Biochemist: The target is a putative acetyltransferase from Alphaproteobacteria.

Target sequence: MAETRIRPARPEEAAALTALAVRSKGHWPYDETMMAVFRRTIVITAEDIAAHCVLVHETAGVADGVAVLIAHGEEAELDHLWVDPPAIGLGVGKRLFQAVAEQAKRAGAVRIVLNSDPYAEAFYGKLGAVRIGDHPVAEIPDRILPRMAFSLGGG

Starting minibinder: MADFEFVRAELEPLGPPDSGSDEYVVHVFYRLQGFPELRRIQVDKRPGETDDEAKARGARELAELLEAVYRKYG

Folding the sequences together gives this model.
Amino acid sequence: MAETRIRPARPEEAAALTALAVRSKGHWPYDETMMAVFRRTIVITAEDIAAHCVLVHETAGVADGVAVLIAHGEEAELDHLWVDPPAIGLGVGKRLFQAVAEQAKRAGAVRIVLNSDPYAEAFYGKLGAVRIGDHPVAEIPDRILPRMAFSLGGG
Amino acid sequence: MADFEFVRAELEPLGPPDSGSDEYVVHVFYRLQGFPELRRIQVDKRPGETDDEAKARGARELAELLEAVYRKYG
């Protein structure tokens, strides 16, 4: 059984984590026009890693998931949550979400908000998130992302 | 129609400053008609491009991308 862990990202991993995010997005059956947009808009920078809570999941020492959490006082934004396609279905996303939720609580947040990929809405719903609205995607006419919130309890 | 305003392009190095890497990404900033937020795409700088050439290509790729999206979904 492969050993797993979650650790902070290192700034020199920015390009590799961005590539992981793009591979993860490509797991869904998006057409090439959509993928061309995603390849150019999905990015995790060294600045993100330095400024925010960026956690990496490893299996047997190999990074296979990443989450980026941006704290805004009582609210935290889950800006990224990606699982490398070979690791999908192995609990990586849930473990990463739980880890960033603990960090959000420590930072004083009472909820996490996010704009979900439509294909991921059910995943967040099973974790206890609820849809609180819609986020239109300016570049892609008629594309609307579920805006979701996860209560962290108490505050 | 995908009316947009180019705002600026910026280069960001991909590696640590002392890595010896000359790899860069180009961030191209723009606004869409009817949406006040500053938006961004990124493209890789190509080997042999000057900074100005990479910025100009990034701006062209933005325009081409937005036109393709408008043609497909607009």

Structural biologist: Every structure and change in binding here is computed, not measured.

Biochemist: The first mutation is R40→N. The binder's R40 only grazes target R40, T41 and V43. What happens?

Structural biologist: The mutant ranks about the same, so the starting design remains the baseline. Asparagine just brushes target T41. Elsewhere, binder L14 gains contact with target A15 and A46, while binder Y30 loses its packing against target E139. The arginine seems to contribute little here.

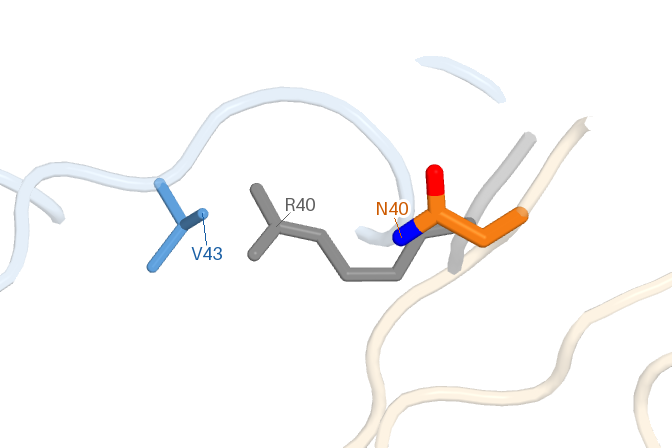
Binder R40→N near target V43, with the old side chain gray, the new one orange and the target blue. Only one of the repeated predictions is pictured each time, with dashes for its possible hydrogen bonds; the text goes by what most predictions agree on, which may be fewer bonds.

Biochemist: Binder V69, in the helix, rests against target I140. What about V69→M?

Structural biologist: It is predicted to bind worse. The model cannot settle on a reliable pose, so there are no contacts to explain the result. Methionine may be too long for the space.

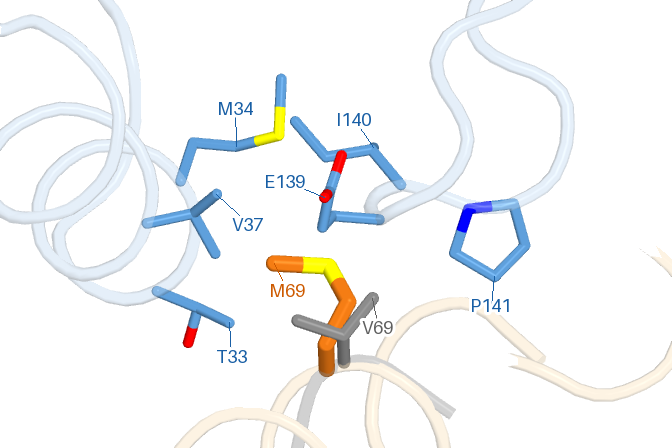
Binder V69→M with target T33, M34, V37, E139, I140 and P141.

Biochemist: Binder Y73 hydrogen-bonds to target D31 and lies against T33, M34, I140 and P141. How does Y73→H fare?

Structural biologist: The ranking hardly moves, and tyrosine stays. Histidine keeps the bond to target D31, touches M34, I140 and D142, and adds side-chain and backbone hydrogen bonds with D142. Another ring capable of hydrogen bonding can apparently stand in.

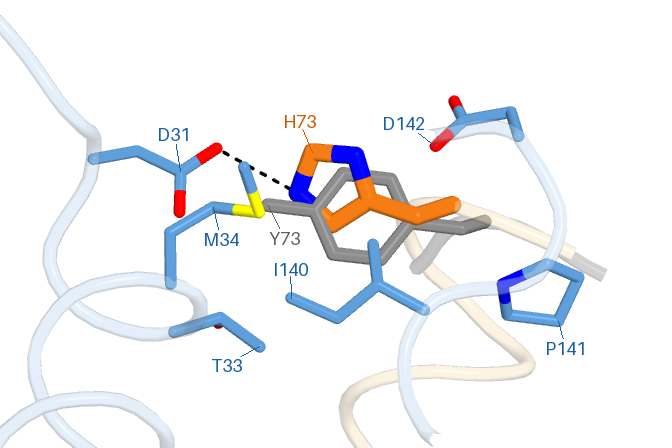
Binder Y73→H with target D31, T33, M34, I140, P141 and D142.

Biochemist: And Y73→V, replacing that same ring between target D31 and I140?

Structural biologist: That is a predicted loss. No trustworthy pose emerges, so any reason is tentative, but valine has neither the ring's reach nor a polar group to offer target D31.

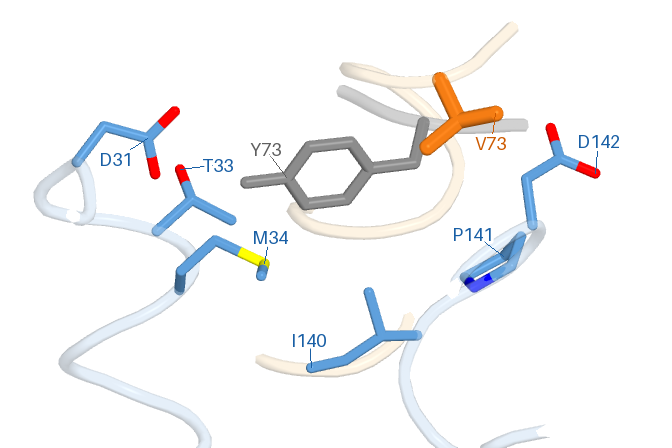
Binder Y73→V with target D31, T33, M34, I140, P141 and D142.

Biochemist: On the binder's first strand, E12 makes only glancing contact with target T45. What does E12→R do?

Structural biologist: It ranks far better and becomes the baseline. Arginine forms a salt bridge with target E47, so reversing the charge probably turns repulsion into attraction. Binder L14, F35 and R40 also gain packing against target A15, P136 and V43, respectively.

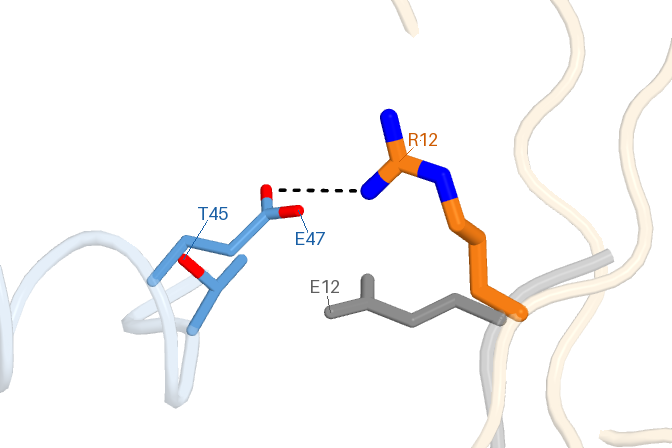
Binder E12→R with target T45 and E47.

Biochemist: Binder Q42, on the third strand, shares a backbone hydrogen bond with target R40 and touches target V43. What about Q42→A?

Structural biologist: The modelled interface deteriorates, although alanine keeps both interactions. Other contacts shift in both directions: binder L14 bonds to target A46, for example, while binder F35 loses target P136. The local contacts give no clear explanation.

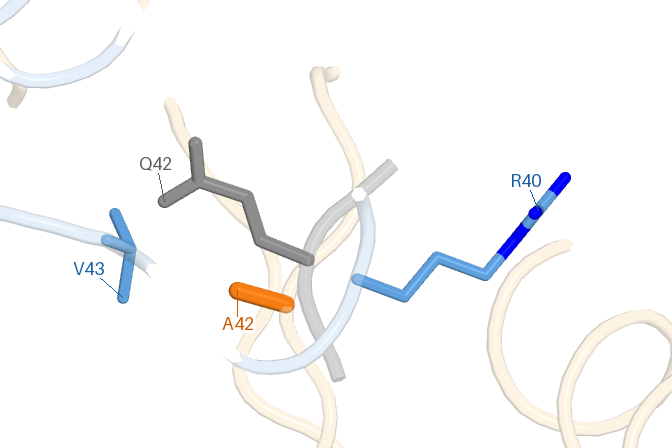
Binder Q42→A with target R40 and V43.

Biochemist: F35, in a binder loop, sits against target P136 and A138. How does F35→Y compare?

Structural biologist: It ranks worse. Tyrosine keeps target A138 but loses P136. Its hydroxyl may be awkward to accommodate against this small nonpolar patch.

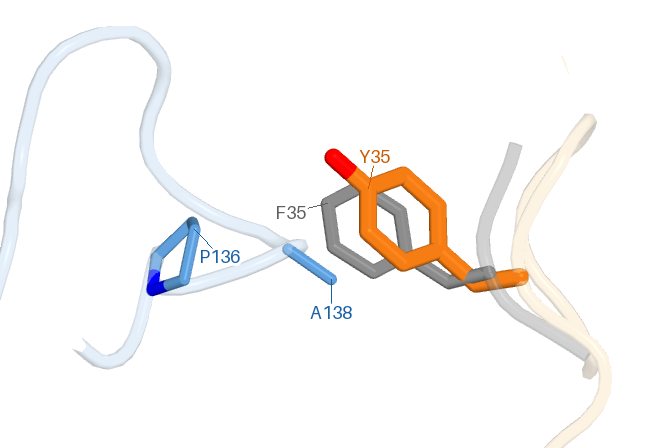
Binder F35→Y with target P136 and A138.

Biochemist: What if F35→I puts a branched side chain by those same target residues?

Structural biologist: That is predicted to destabilize the complex. Isoleucine reaches only target A138, while binder R39 loses its contact with that alanine and binder R40 loses target V43. Being hydrophobic seems insufficient without phenylalanine's shape and reach.

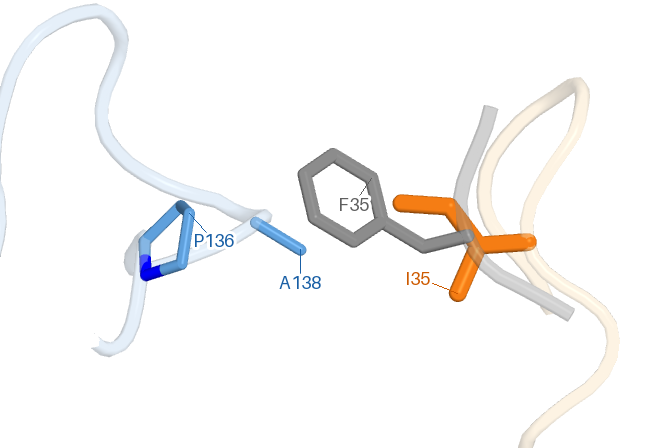
Binder F35→I with target P136 and A138.

Biochemist: Back at binder V69, beside target I140, what comes of V69→A?

Structural biologist: A predicted gain, and it joins E12→R in the baseline. Alanine itself only skims the target, but binder Y70 now hydrogen-bonds to the backbone of target A138 and leans on E139, while binder L65 meets target R40. A smaller residue probably lets the helix settle closer, which would also fit the loss with methionine.

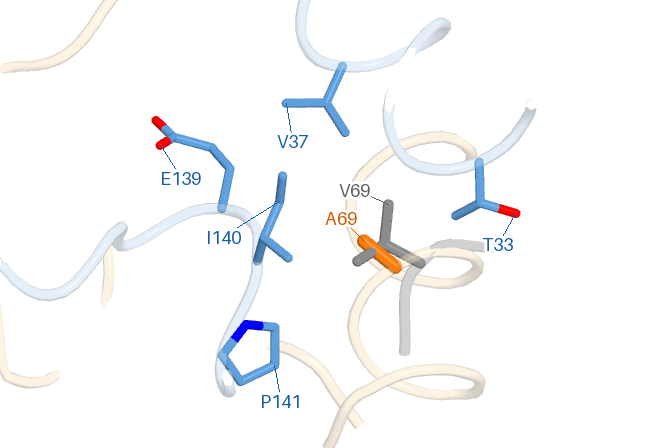
Binder V69→A with target T33, V37, E139, I140 and P141.

Biochemist: Binder R39, on the third strand, lies along target A138 and E139 and forms a salt bridge with the latter. What does R39→Q do?

Structural biologist: The mutant is predicted to bind far worse. Glutamine retains only target A138, and binder L32 and Y70 also lose their packing against target E139. The positive charge likely holds that glutamate where its other partners can reach it.

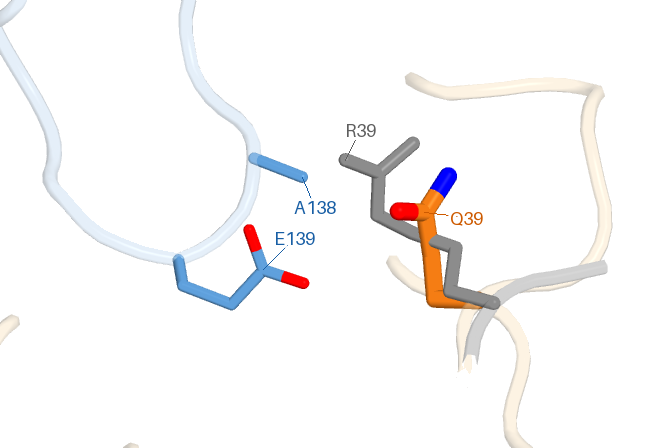
Binder R39→Q with target A138 and E139.

Biochemist: P16, in a binder loop, touches target P11 and E12. How about P16→W?

Structural biologist: Predicted binding is essentially unchanged, so proline stays. Tryptophan finds no consistent contact with the target, which suggests that the proline's contacts matter little.

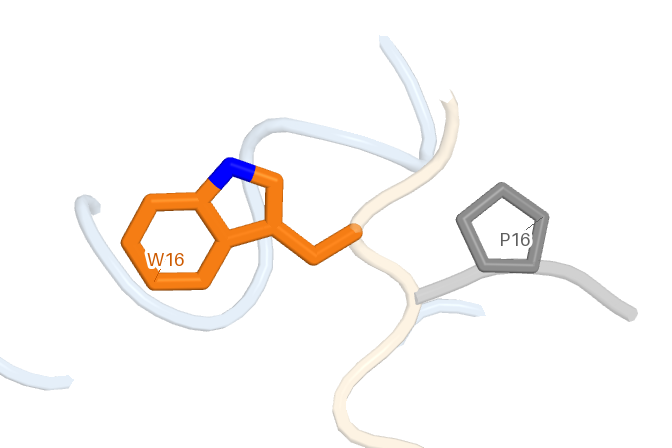
Binder P16→W, with the old binder overlaid on the new pose and no target residue near enough to draw.

Biochemist: What happens with F35→K, replacing the ring that covers target P136 and A138?

Structural biologist: The modelled interface deteriorates sharply. Lysine has no stable target partner, binder L32 and Y70 lose target E139, and Y70 also loses its bond to target A138. A flexible, charged side chain seems a poor match for this patch, and phenylalanine may also steady the surrounding contacts.

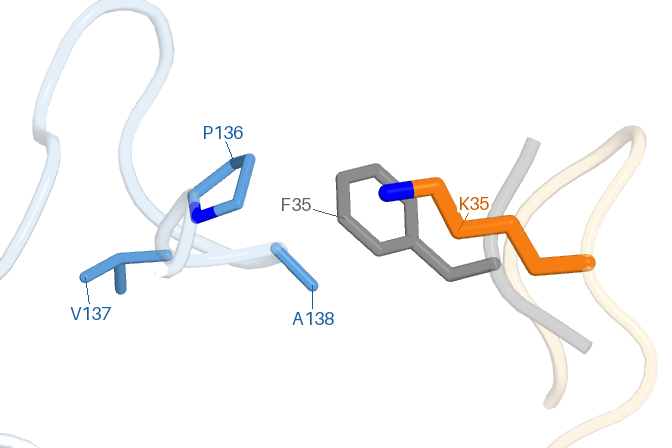
Binder F35→K with target P136, V137 and A138.

Biochemist: Binder H27, on the second strand, lightly brushes target T45. What is the prediction for H27→K?

Structural biologist: A large predicted loss, even though lysine forms a salt bridge with target E47. The contacts do not explain it. Lysine might compete with binder R12, which already pairs with that glutamate.

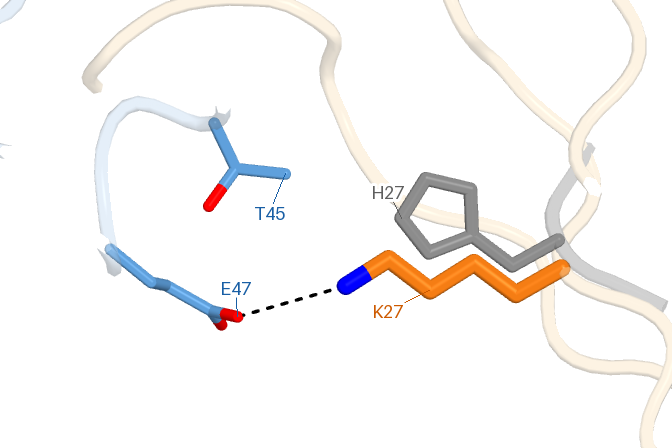
Binder H27→K with target T45 and E47.

Biochemist: Binder Q42 still bonds to the backbone of target R40 and touches target V43. How does Q42→A fare now that the baseline carries A69?

Structural biologist: It ranks worse here too, with the same contacts retained, so the cause remains unclear. Glutamine may support the strand better or cover target V43 more fully.

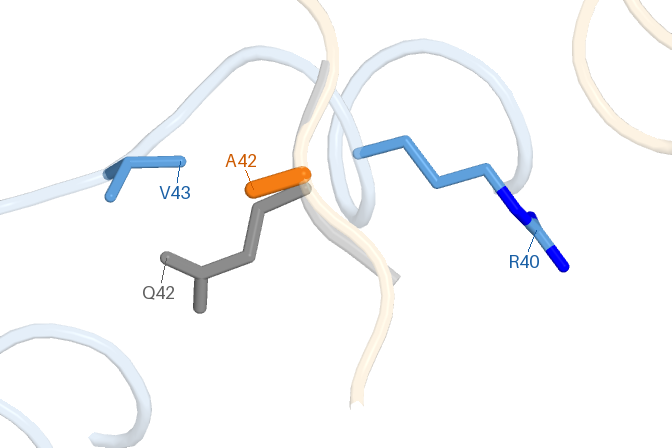
Binder Q42→A in the A69 background, with target R40 and V43.

Biochemist: Next door, binder V43 rests on target R40. What about V43→I?

Structural biologist: It ranks about level with the baseline, and valine is kept. Isoleucine meets the same target arginine, so its extra carbon appears to be tolerated without adding anything.

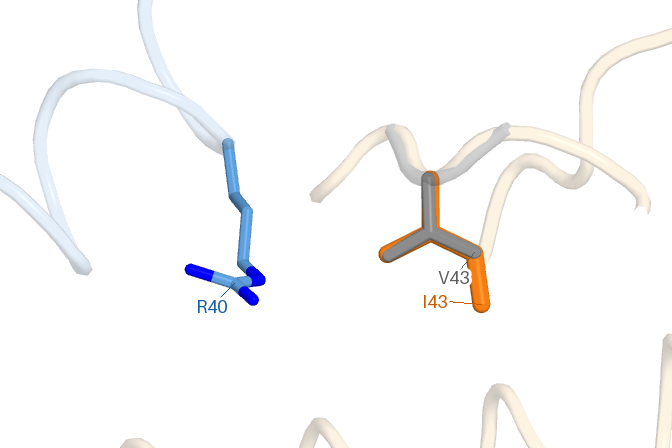
Binder V43→I with target R40.

Biochemist: Binder Y73 still bonds to target D31 and touches T33, M34, I140 and P141. What does Y73→L give?

Structural biologist: It is predicted to destabilize the complex greatly. Leucine keeps target T33, M34 and P141 but loses I140 and the D31 bond, and binder Y70 slips away from target E139. Nonpolar bulk alone apparently cannot replace a hydrogen-bonding ring.

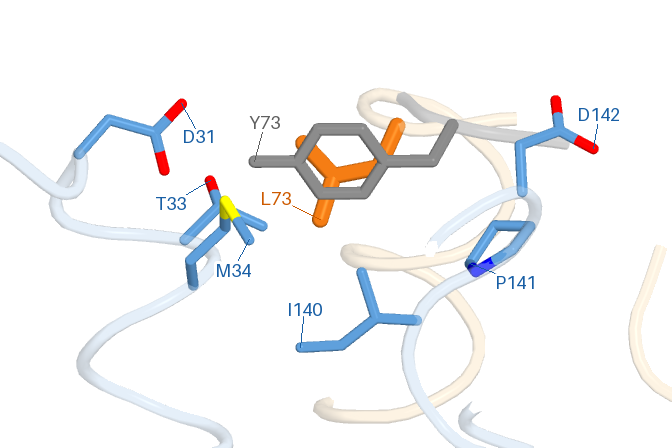
Binder Y73→L with target D31, T33, M34, I140, P141 and D142.

Biochemist: And Y73→S, putting a hydroxyl on a short side chain at that same site by target D31?

Structural biologist: That mutant ranks far worse. Serine touches only target P141 and is probably too short to bring its hydroxyl to D31.

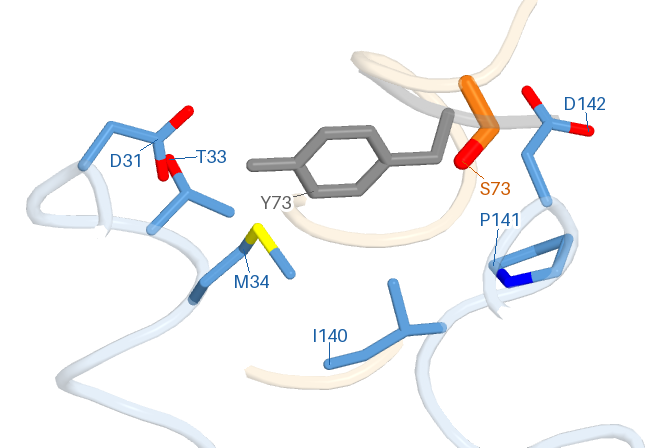
Binder Y73→S with target D31, T33, M34, I140, P141 and D142.

Biochemist: Which design comes out best overall?

Structural biologist: The one carrying E12→R + V69→A. It ranks far better than the start, and its interface is predicted with confidence.

Final sequence: MADFEFVRAELRPLGPPDSGSDEYVVHVFYRLQGFPELRRIQVDKRPGETDDEAKARGARELAELLEAAYRKYG

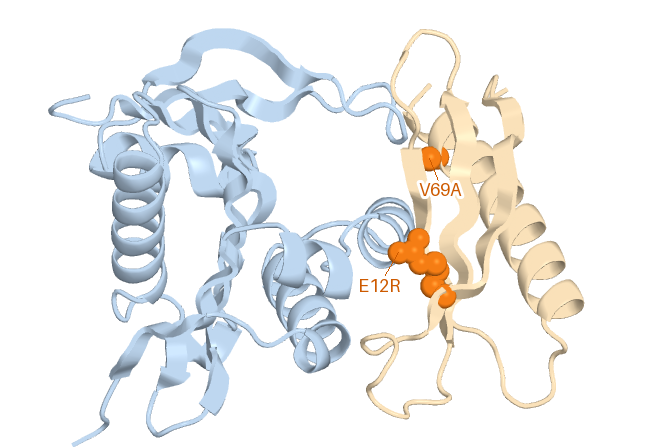
The final complex, with the target pale blue, the binder pale orange and the changed side chains, R12 and A69, as orange spheres.

Biochemist: So what does this target want from a binder?

Structural biologist: The predictions favor well-placed positive charges: binder R12 facing target E47, and binder R39 facing target E139. They favor phenylalanine at binder position 35, over target P136 and A138, and a hydrogen-bonding ring at 73, tyrosine or histidine, that reaches both target D31 and I140. A small residue at 69 appears to let binder Y70 engage the target loop. On the binder's third strand, glutamine is preferred to alanine at 42, and either valine or isoleucine suits 43, against target R40.

The predictions argue against neutralizing binder position 39, lengthening 69, removing the ring at 73, or putting tyrosine, isoleucine or lysine at 35. They also disfavor lysine at 27, where an added salt bridge comes with much weaker predicted binding.